Reshaping a minibinder for a Rotaria SH2 domain

The target is an SH2 domain-containing protein from Rotaria, possibly just one domain of it: MNDVIGQKPLTSTSPVADFNSSDEDSWFFDELSRDDAISTLQNQPDGTFLVRPSSTIKGDLVLCVKEGSKVSHYIINVCEENSTSIYKIGDKTFSSMKDLLNFYKQRLLDITPLVRIHSKPRVRTKYNFDGKV

The starting minibinder has 83 residues: QELYEVFDVNKENEKLIKELEFKRKYIKFGKGMPAIQGSAEDKKYKYYLLTYNGREPEDFVKILKSEDALKLLKEAYEKYILQ

A model of the two together, with the target as the first chain:
């Protein structure tokens, strides 16, 4: 198992990212548990992700990513230096979550880059009870 | 003669985890062993969050406070892995 994520470049078969890292509401879930993140991502394609708070170190975050048969949970250390936040994941340091997420569009975590935000299945907006019209 | 005690990171231990107020501490023991991601202490004990491959900790350990606490913990994990 590789201890350092972000070392492997994409290949010609790697999926192409399709999300806006600047849209924090789309990827940040401020009250989601580890078990809920698993339930949310378990049936999604590889590279579907979300970010939630850590339950152990206050102020840290967890990057949750569907990777193969399981959901991976990567620690993001959030440190404050001179009134600004810095974000550390693996052996990488970023000045913003936007930069962190954009970096992993182009590099593998374990087996996948970040590809898409968590999204719910499309909900039919005009449901017909008889199902025939 | 308990070398250390293990607790799960779960909702049943949420109050204890908050009370301990873990601080960041990173120490990599070696290949195949967990790393320390955070630490806490009270009057009698040191506590360590353990992780594999930068992943969120699933448990933490409690060990008698001493200058050798980390060495003893590392040795315990080496014995476990080498079995």
């Amino acid at each position: 198992m590789n201890d350092v994520i972000g070392q492997k470049p994409l290949t010609s078969t790697s999926p192409v990212a399709d999300f806006n890292s600047s849209d924090e509401d789309s990827w940040f879930f401020d009250e989601l548990s580890r078990d809920d993140a698993i339930s949310t991502l378990q049936n999604q394609p590889d590279g579907t992700f979300l970010v939630r708070p850590s339950s152990t170190i206050k102020g840290d975050l967890v990057l949750c990513v569907k990777e193969g048969s399981k959901v991976s949970h990567y620690i993001i250390n959030v440190c404050e230096e001179n009134s600004t936040s810095i974000y550390k994941i693996g052996d990488k340091t970023f000045s913003s979550m936007k930069d962190l997420l954009n970096f992993y569009k182009q590099r593998l975590l374990d087996i996948t880059p970040l590809v898409r935000i968590h999204s719910k299945p499309r909900v039919r907006t005009k449901y017909n009870f008889d199902g025939k019209v | 003669q308990e070398l250390y005690e293990v607790f799960d990171v779960n909702k049943e231990n949420e109050k204890l985890i908050k009370e301990l107020e873990f601080k960041r501490k990173y120490i990599k023991f070696g290949k195949g062993m967990p790393a320390i991601q955070g630490s806490a202490e009270d009057k009698k004990y040191k506590y360590y969050l353990l992780t594999y491959n930068g992943r969120e900790p699933e448990d933490f350990v409690k060990i008698l406070k001493s200058e050798d606490a980390l060495k003893l913990l590392k040795e315990a994990y080496e014995k476990y892995i080498l079995q």

The site centres on the target strand carrying H73, Y74 and I75. Binder residues G54 and E56 hydrogen-bond to its backbone, with E56 reaching the target's R34 and R52 and neighbouring R55 reaching its D110. Nearby, the binder's V9, I17 and L49 cover the target's T56, while R24 lies over target I57 and D60. Every structure and outcome here comes from computer prediction, with nothing measured in a lab.

Trial 1 makes the swaps K23R and R55E. Strand residue K23 only grazes the target's I57, whereas loop residue R55 hydrogen-bonds to S72, rests against Y74 and pairs with D110, despite the like charge of K70 nearby. The variant is expected to be a weaker binder and cannot be placed reliably. Glutamate facing D110 would turn attraction into repulsion, though K23R may contribute.

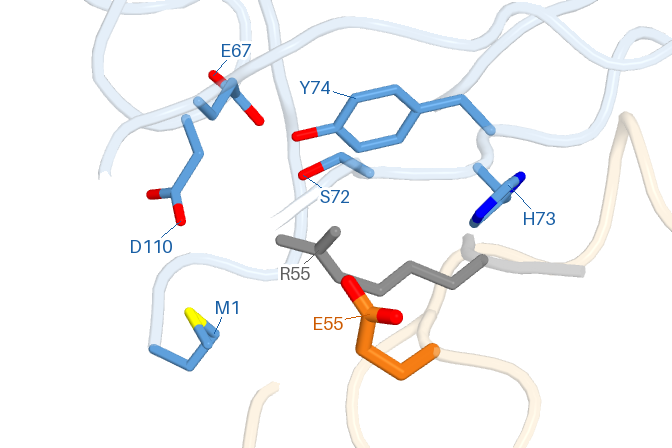
R55E overlaid on the earlier pose near S72, Y74 and D110, with the old side chain gray, the new orange and target residues blue. In every panel, a dashed line is a polar contact in that particular model; only those that persist from model to model count as bonds in the text.

Trial 2 pairs V9T with E56I. V9, in a loop, touches the target's T56; E56 forms salt bridges with R34 and R52 and lies against V62, H73 and I75. The modelled interface deteriorates sharply, leaving no dependable pose. Isoleucine cannot balance two arginines, which seems more serious than making V9 polar.

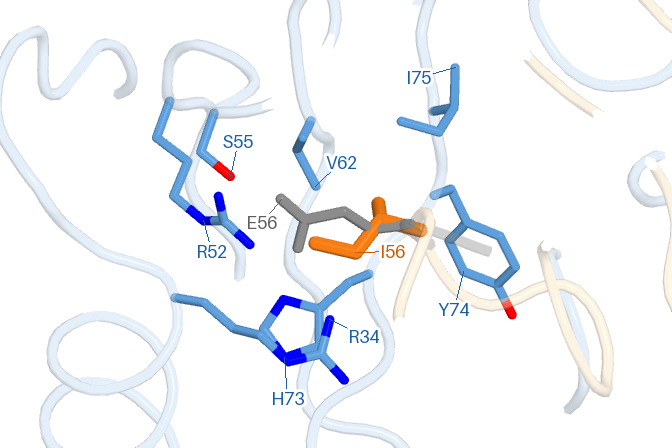
E56I overlaid on the earlier pose by target R34, R52 and H73.

Trial 3 tries R24M and N53S. From its strand, R24 contacts the target's I57, N77 and C79, bridges to D60 and hydrogen-bonds to V78's backbone. Loop residue N53 brushes N2, D3 and Y74. The pair is predicted to be very harmful, and the binder's placement becomes uncertain. Methionine offers neither of arginine's polar interactions, a plausible cause.

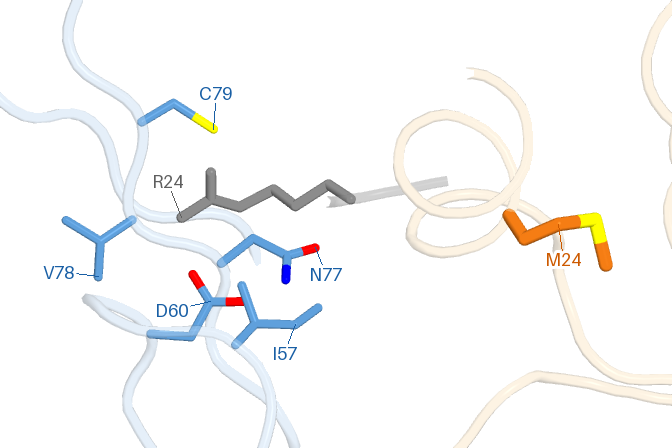
R24M overlaid on the earlier pose by target I57, D60 and V78.

Trial 4 combines R24H, at that same position over D60, with Y26T, further along the strand and without steady target contact. The modelled interface improves greatly, and this becomes the running best. H24 hydrogen-bonds to D60 and nestles against I57, N77, V78 and C79, while binder Q37 and E58 loosen their packing. A compact polar ring may suit this patch better than a long arginine, but Y26T could help indirectly.

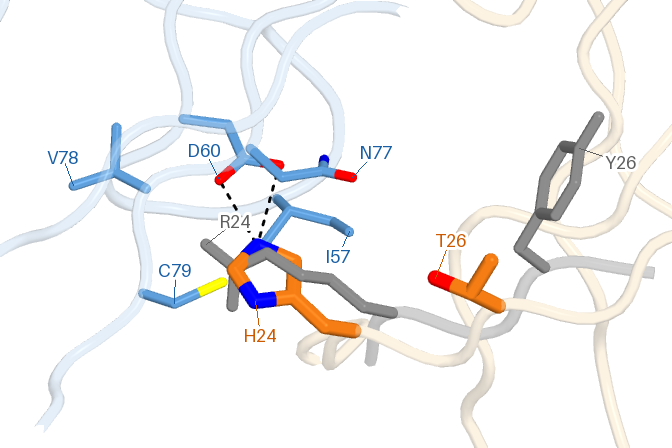
R24H and Y26T, with target I57, D60, N77, V78 and C79.

Trial 5 shortens two side chains with Q37N and E56D. Strand residue Q37 now only skims the target's I57 and N77, and E56 holds both arginines. A much weaker binder is expected, with no trustworthy pose. Both swaps preserve the chemistry, so lost reach is conceivable, but the contacts do not settle it.

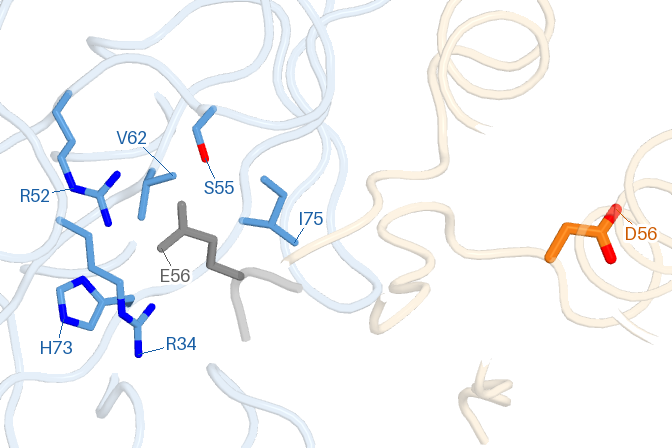
E56D overlaid on the earlier pose by target R34 and R52.

Trial 6 brings H24R and Q37E, replacing the histidine bonded to the target's D60 and the glutamine near N77. The modelled interface deteriorates badly. R24 regains its D60 salt bridge but packs only against N77, and binder P57 leaves I75. E37 hydrogen-bonds to N77 yet sits close to D60, so repulsion may compound the thinner packing.

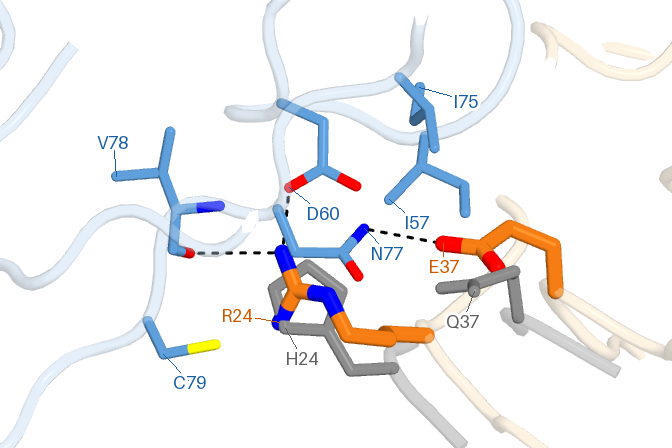
H24R and Q37E by target D60, N77 and V78.

Trial 7 introduces N53L and E58F in the binder's loop, where N53 touches the target's N2 and E58 pairs with R34. Together they are predicted to be very harmful, and no convincing complex emerges. Hydrophobic side chains probably suit these polar partners poorly.

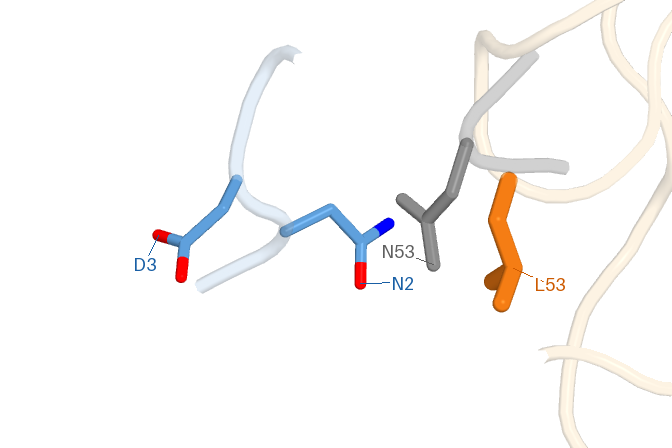
N53L overlaid on the earlier pose by target N2 and D3.

Trial 8 uses V9L and R55L. V9 rests on the target's T56, and R55 bonds to Y74 and pairs with D110. This design is expected to bind far more weakly. L9 hardly reaches T56, and binder P57 slips off I75. L55 still lies against Y74 but loses the polar contacts, suggesting that packing alone is insufficient there.

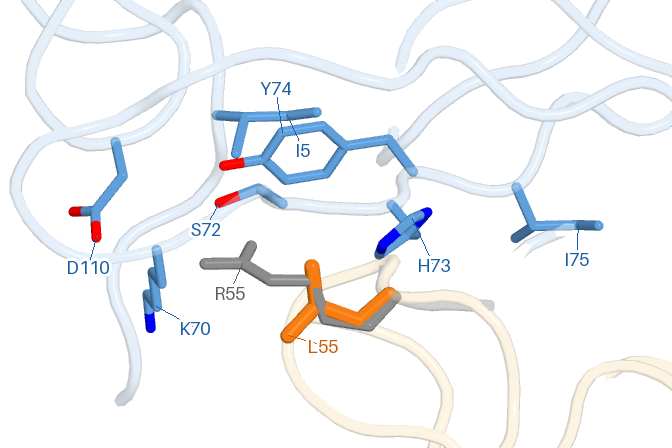
R55L by target Y74 and D110.

Trial 9 applies Q37M and R55I to the glutamine skimming the target's N77 and the arginine paired with D110. The modelled interface deteriorates severely, with no credible placement. Losing the charge at 55 is again the likely problem, although Q37M is not cleared.

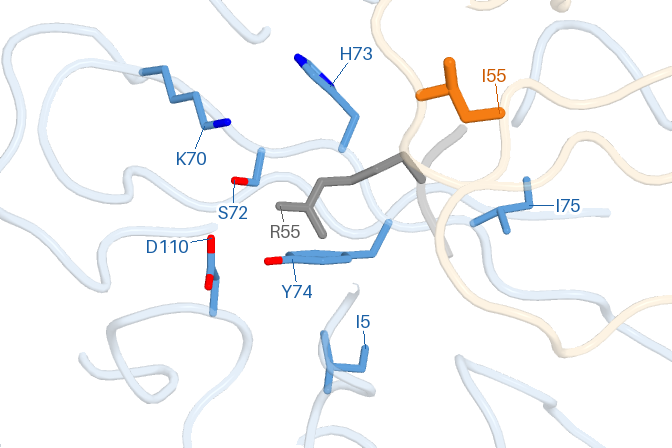
R55I overlaid on the earlier pose by target Y74 and D110.

Trial 10 joins E56D, at the acid holding the target's R34 and R52, to L64K, a strand position without steady target contact. The combination is predicted to be helpful and is carried forward. D56 keeps both salt bridges and the backbone bond to H73. Binder M33 gains contact with V4 and G90, and E58 settles against R34, while P57 leaves I75. Aspartate evidently can reach the arginines, so reach alone cannot explain trial 5; how much L64K contributes is unknown.

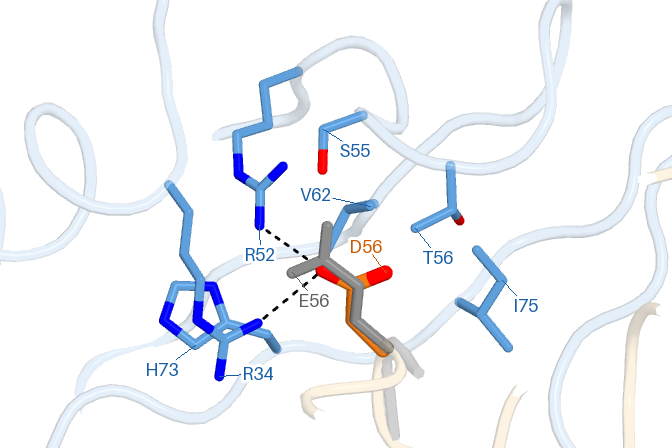
E56D by target R34, R52, V62 and H73.

Trial 11 makes R55H and D56V, replacing the partners of the target's D110 and its two arginines. A far weaker binder is expected. H55 retains Y74, and V56 contacts V62, H73 and I75 with its backbone bond intact, but their salt bridges vanish and binder V9 leaves T56. Hydrophobic contact apparently cannot substitute for these charge pairs.

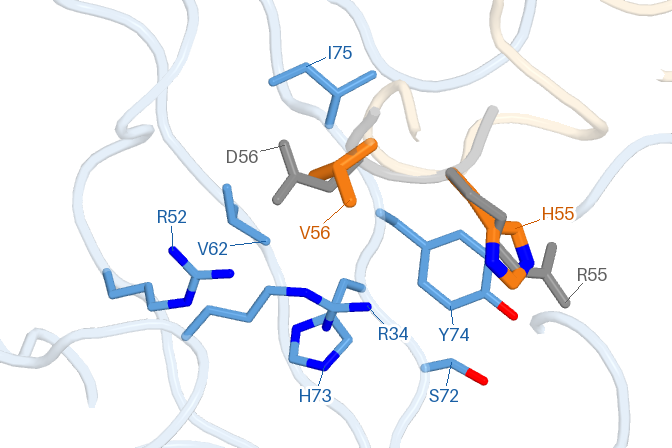
D56V and R55H by target R34, R52, H73 and Y74.

Trial 12 couples H24R with D56N. H24 bonds to the target's D60, and D56 to R34 and R52. The swaps are predicted to be highly harmful, and the pose is unreliable. Asparagine keeps aspartate's shape without its charge, which may be decisive, but arginine's return confounds the comparison.

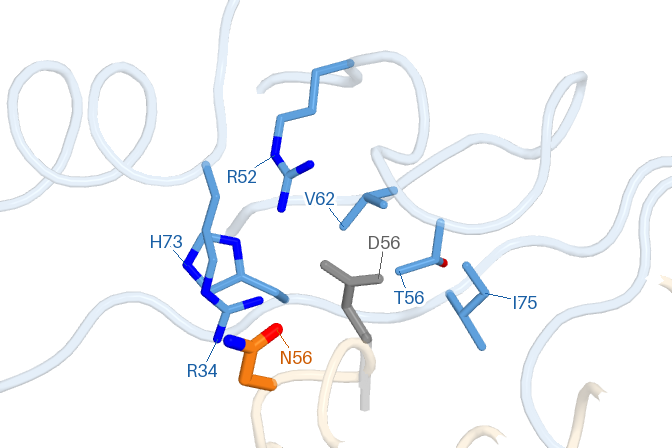
D56N overlaid on the earlier pose by target R34 and R52.

Trial 13 installs R55M and D56L, where the old residues pair with the target's D110 and with R34 and R52. The modelled interface deteriorates drastically, and no position for the binder is convincing. As in trial 11, the target's charges probably go uncompensated.

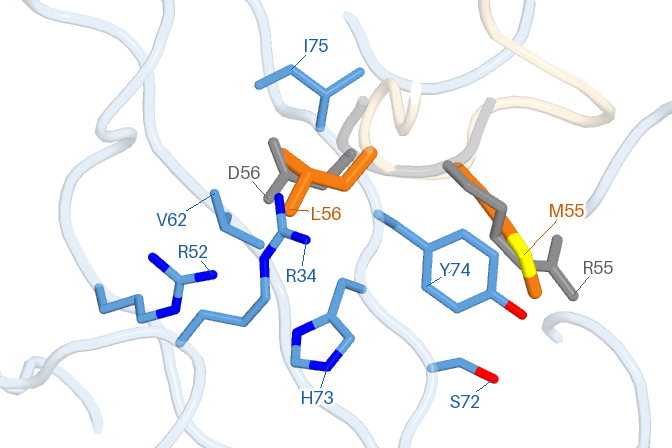
D56L and R55M by target R34, R52 and Y74.

Trial 14 tests Q37A and E58P. Q37 lightly touches the target's I57, I75 and N77; E58 lies against R34 and pairs with it. The variant is expected to be a much weaker binder. A37 only grazes I57 and I75, P58 meets T56, and binder P57 now touches R34. The lost salt bridge or a loop stiffened by consecutive prolines could be responsible.

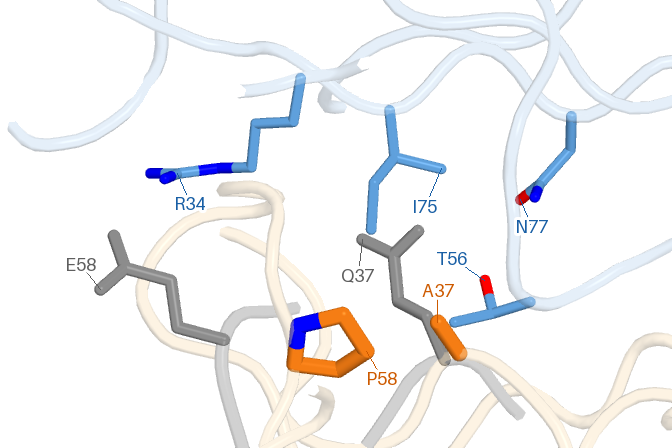
Q37A and E58P by target R34, T56 and I75.

Trial 15 combines E21K, in a loop with no steady target contact, and Q37N, at the glutamine brushing the target's I57, I75 and N77. The modelled interface improves, and both swaps join the running best. N37 now sits against I75, as does binder P57, while K21 stays clear. Snugger packing may explain the gain. Yet Q37N and E56D also coincided in trial 5, so their effect seems to depend on K21, K64 or both, in a way the contacts do not explain.

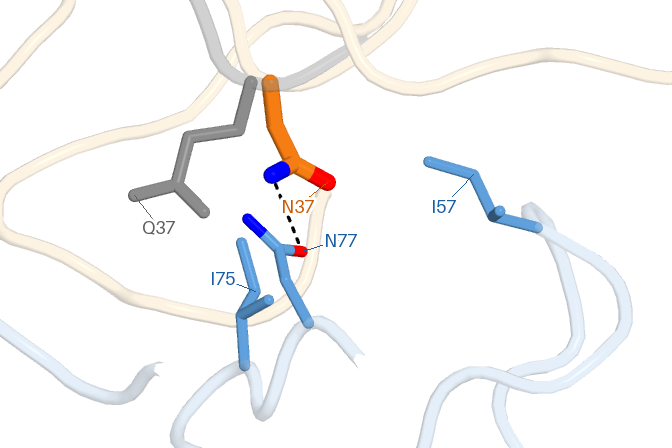
Q37N by target I57, I75 and N77.

Trial 16 makes the reversions H24R and D56E, at the residues engaging the target's D60 and its arginine pair. This is predicted to be very harmful. R24 bridges to D60 and bonds to V78's backbone, and E56 keeps both salt bridges, but binder M33 loses V4 and G90. The longer side chains may shift how the binder sits, despite sound local chemistry.

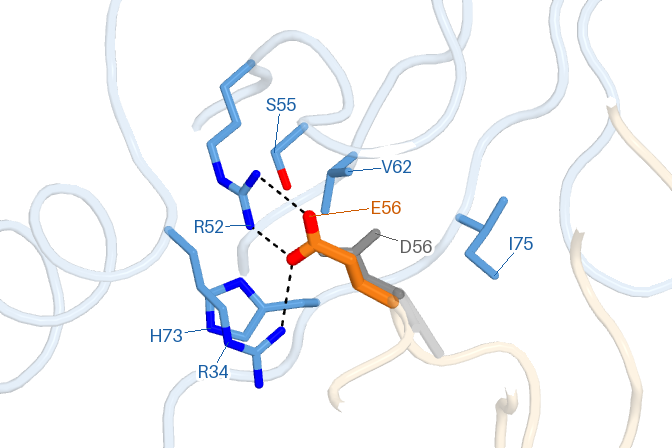
D56E by target R34, R52 and H73.

Trial 17 brings D56Y and E58D. D56 pairs with the target's R34 and R52, while E58 now only brushes R34. The modelled interface deteriorates markedly. Y56 makes broad contact and hydrogen-bonds to S55 and T56, and D58 bridges to R34, but the R52 salt bridge and binder M33's contacts disappear. SH2 domains typically recognise phosphotyrosine, and plain tyrosine lacks the negative charge this pocket appears to need.

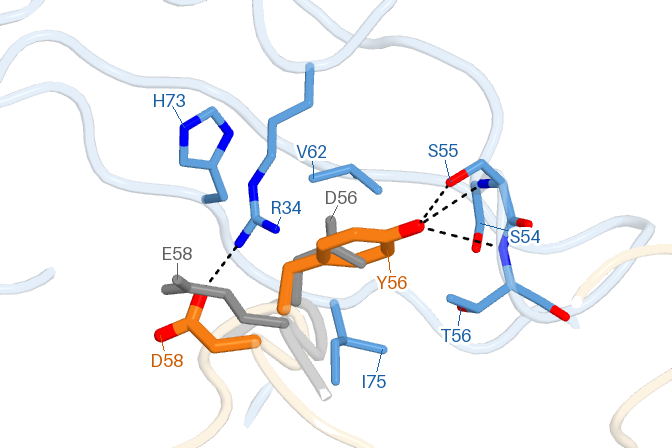
D56Y and E58D by target R34, S55 and T56.

The overall best is the trial 15 design, carrying E21K, R24H, Y26T, Q37N, E56D and L64K. Its modelled interface is confident, and it is expected to be a much stronger binder than the start: QELYEVFDVNKENEKLIKELKFKHKTIKFGKGMPAINGSAEDKKYKYYLLTYNGRDPEDFVKIKKSEDALKLLKEAYEKYILQ

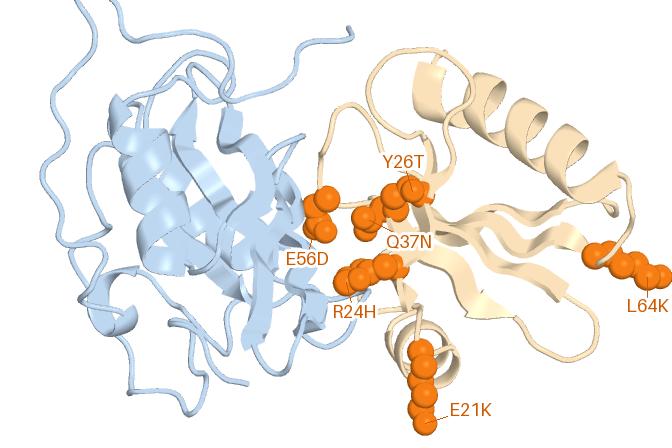
The final complex, with the target pale blue, the binder pale orange and changed side chains as orange spheres.

The predictions favor an acid at binder position 56 facing the target's R34 and R52, aspartate in the best design, beside an arginine at 55 that covers Y74 and pairs with D110. Both sit in a loop whose backbone bonds to H73 and I75. They also favor histidine at 24 against D60 and, in the final context, asparagine at 37 against I75. Nonpolar binder residues complete the interface: V9, I17 and L49 around T56, P57 at I75, and M33 at V4 and G90.

They argue against removing the charge at 55 or 56, even for extra packing, and more tentatively against restoring arginine at 24, putting an acid at 37 near D60, or placing phenylalanine or proline at 58. Because swaps always came in pairs, these preferences are inferences, and residues with no target contact may matter too.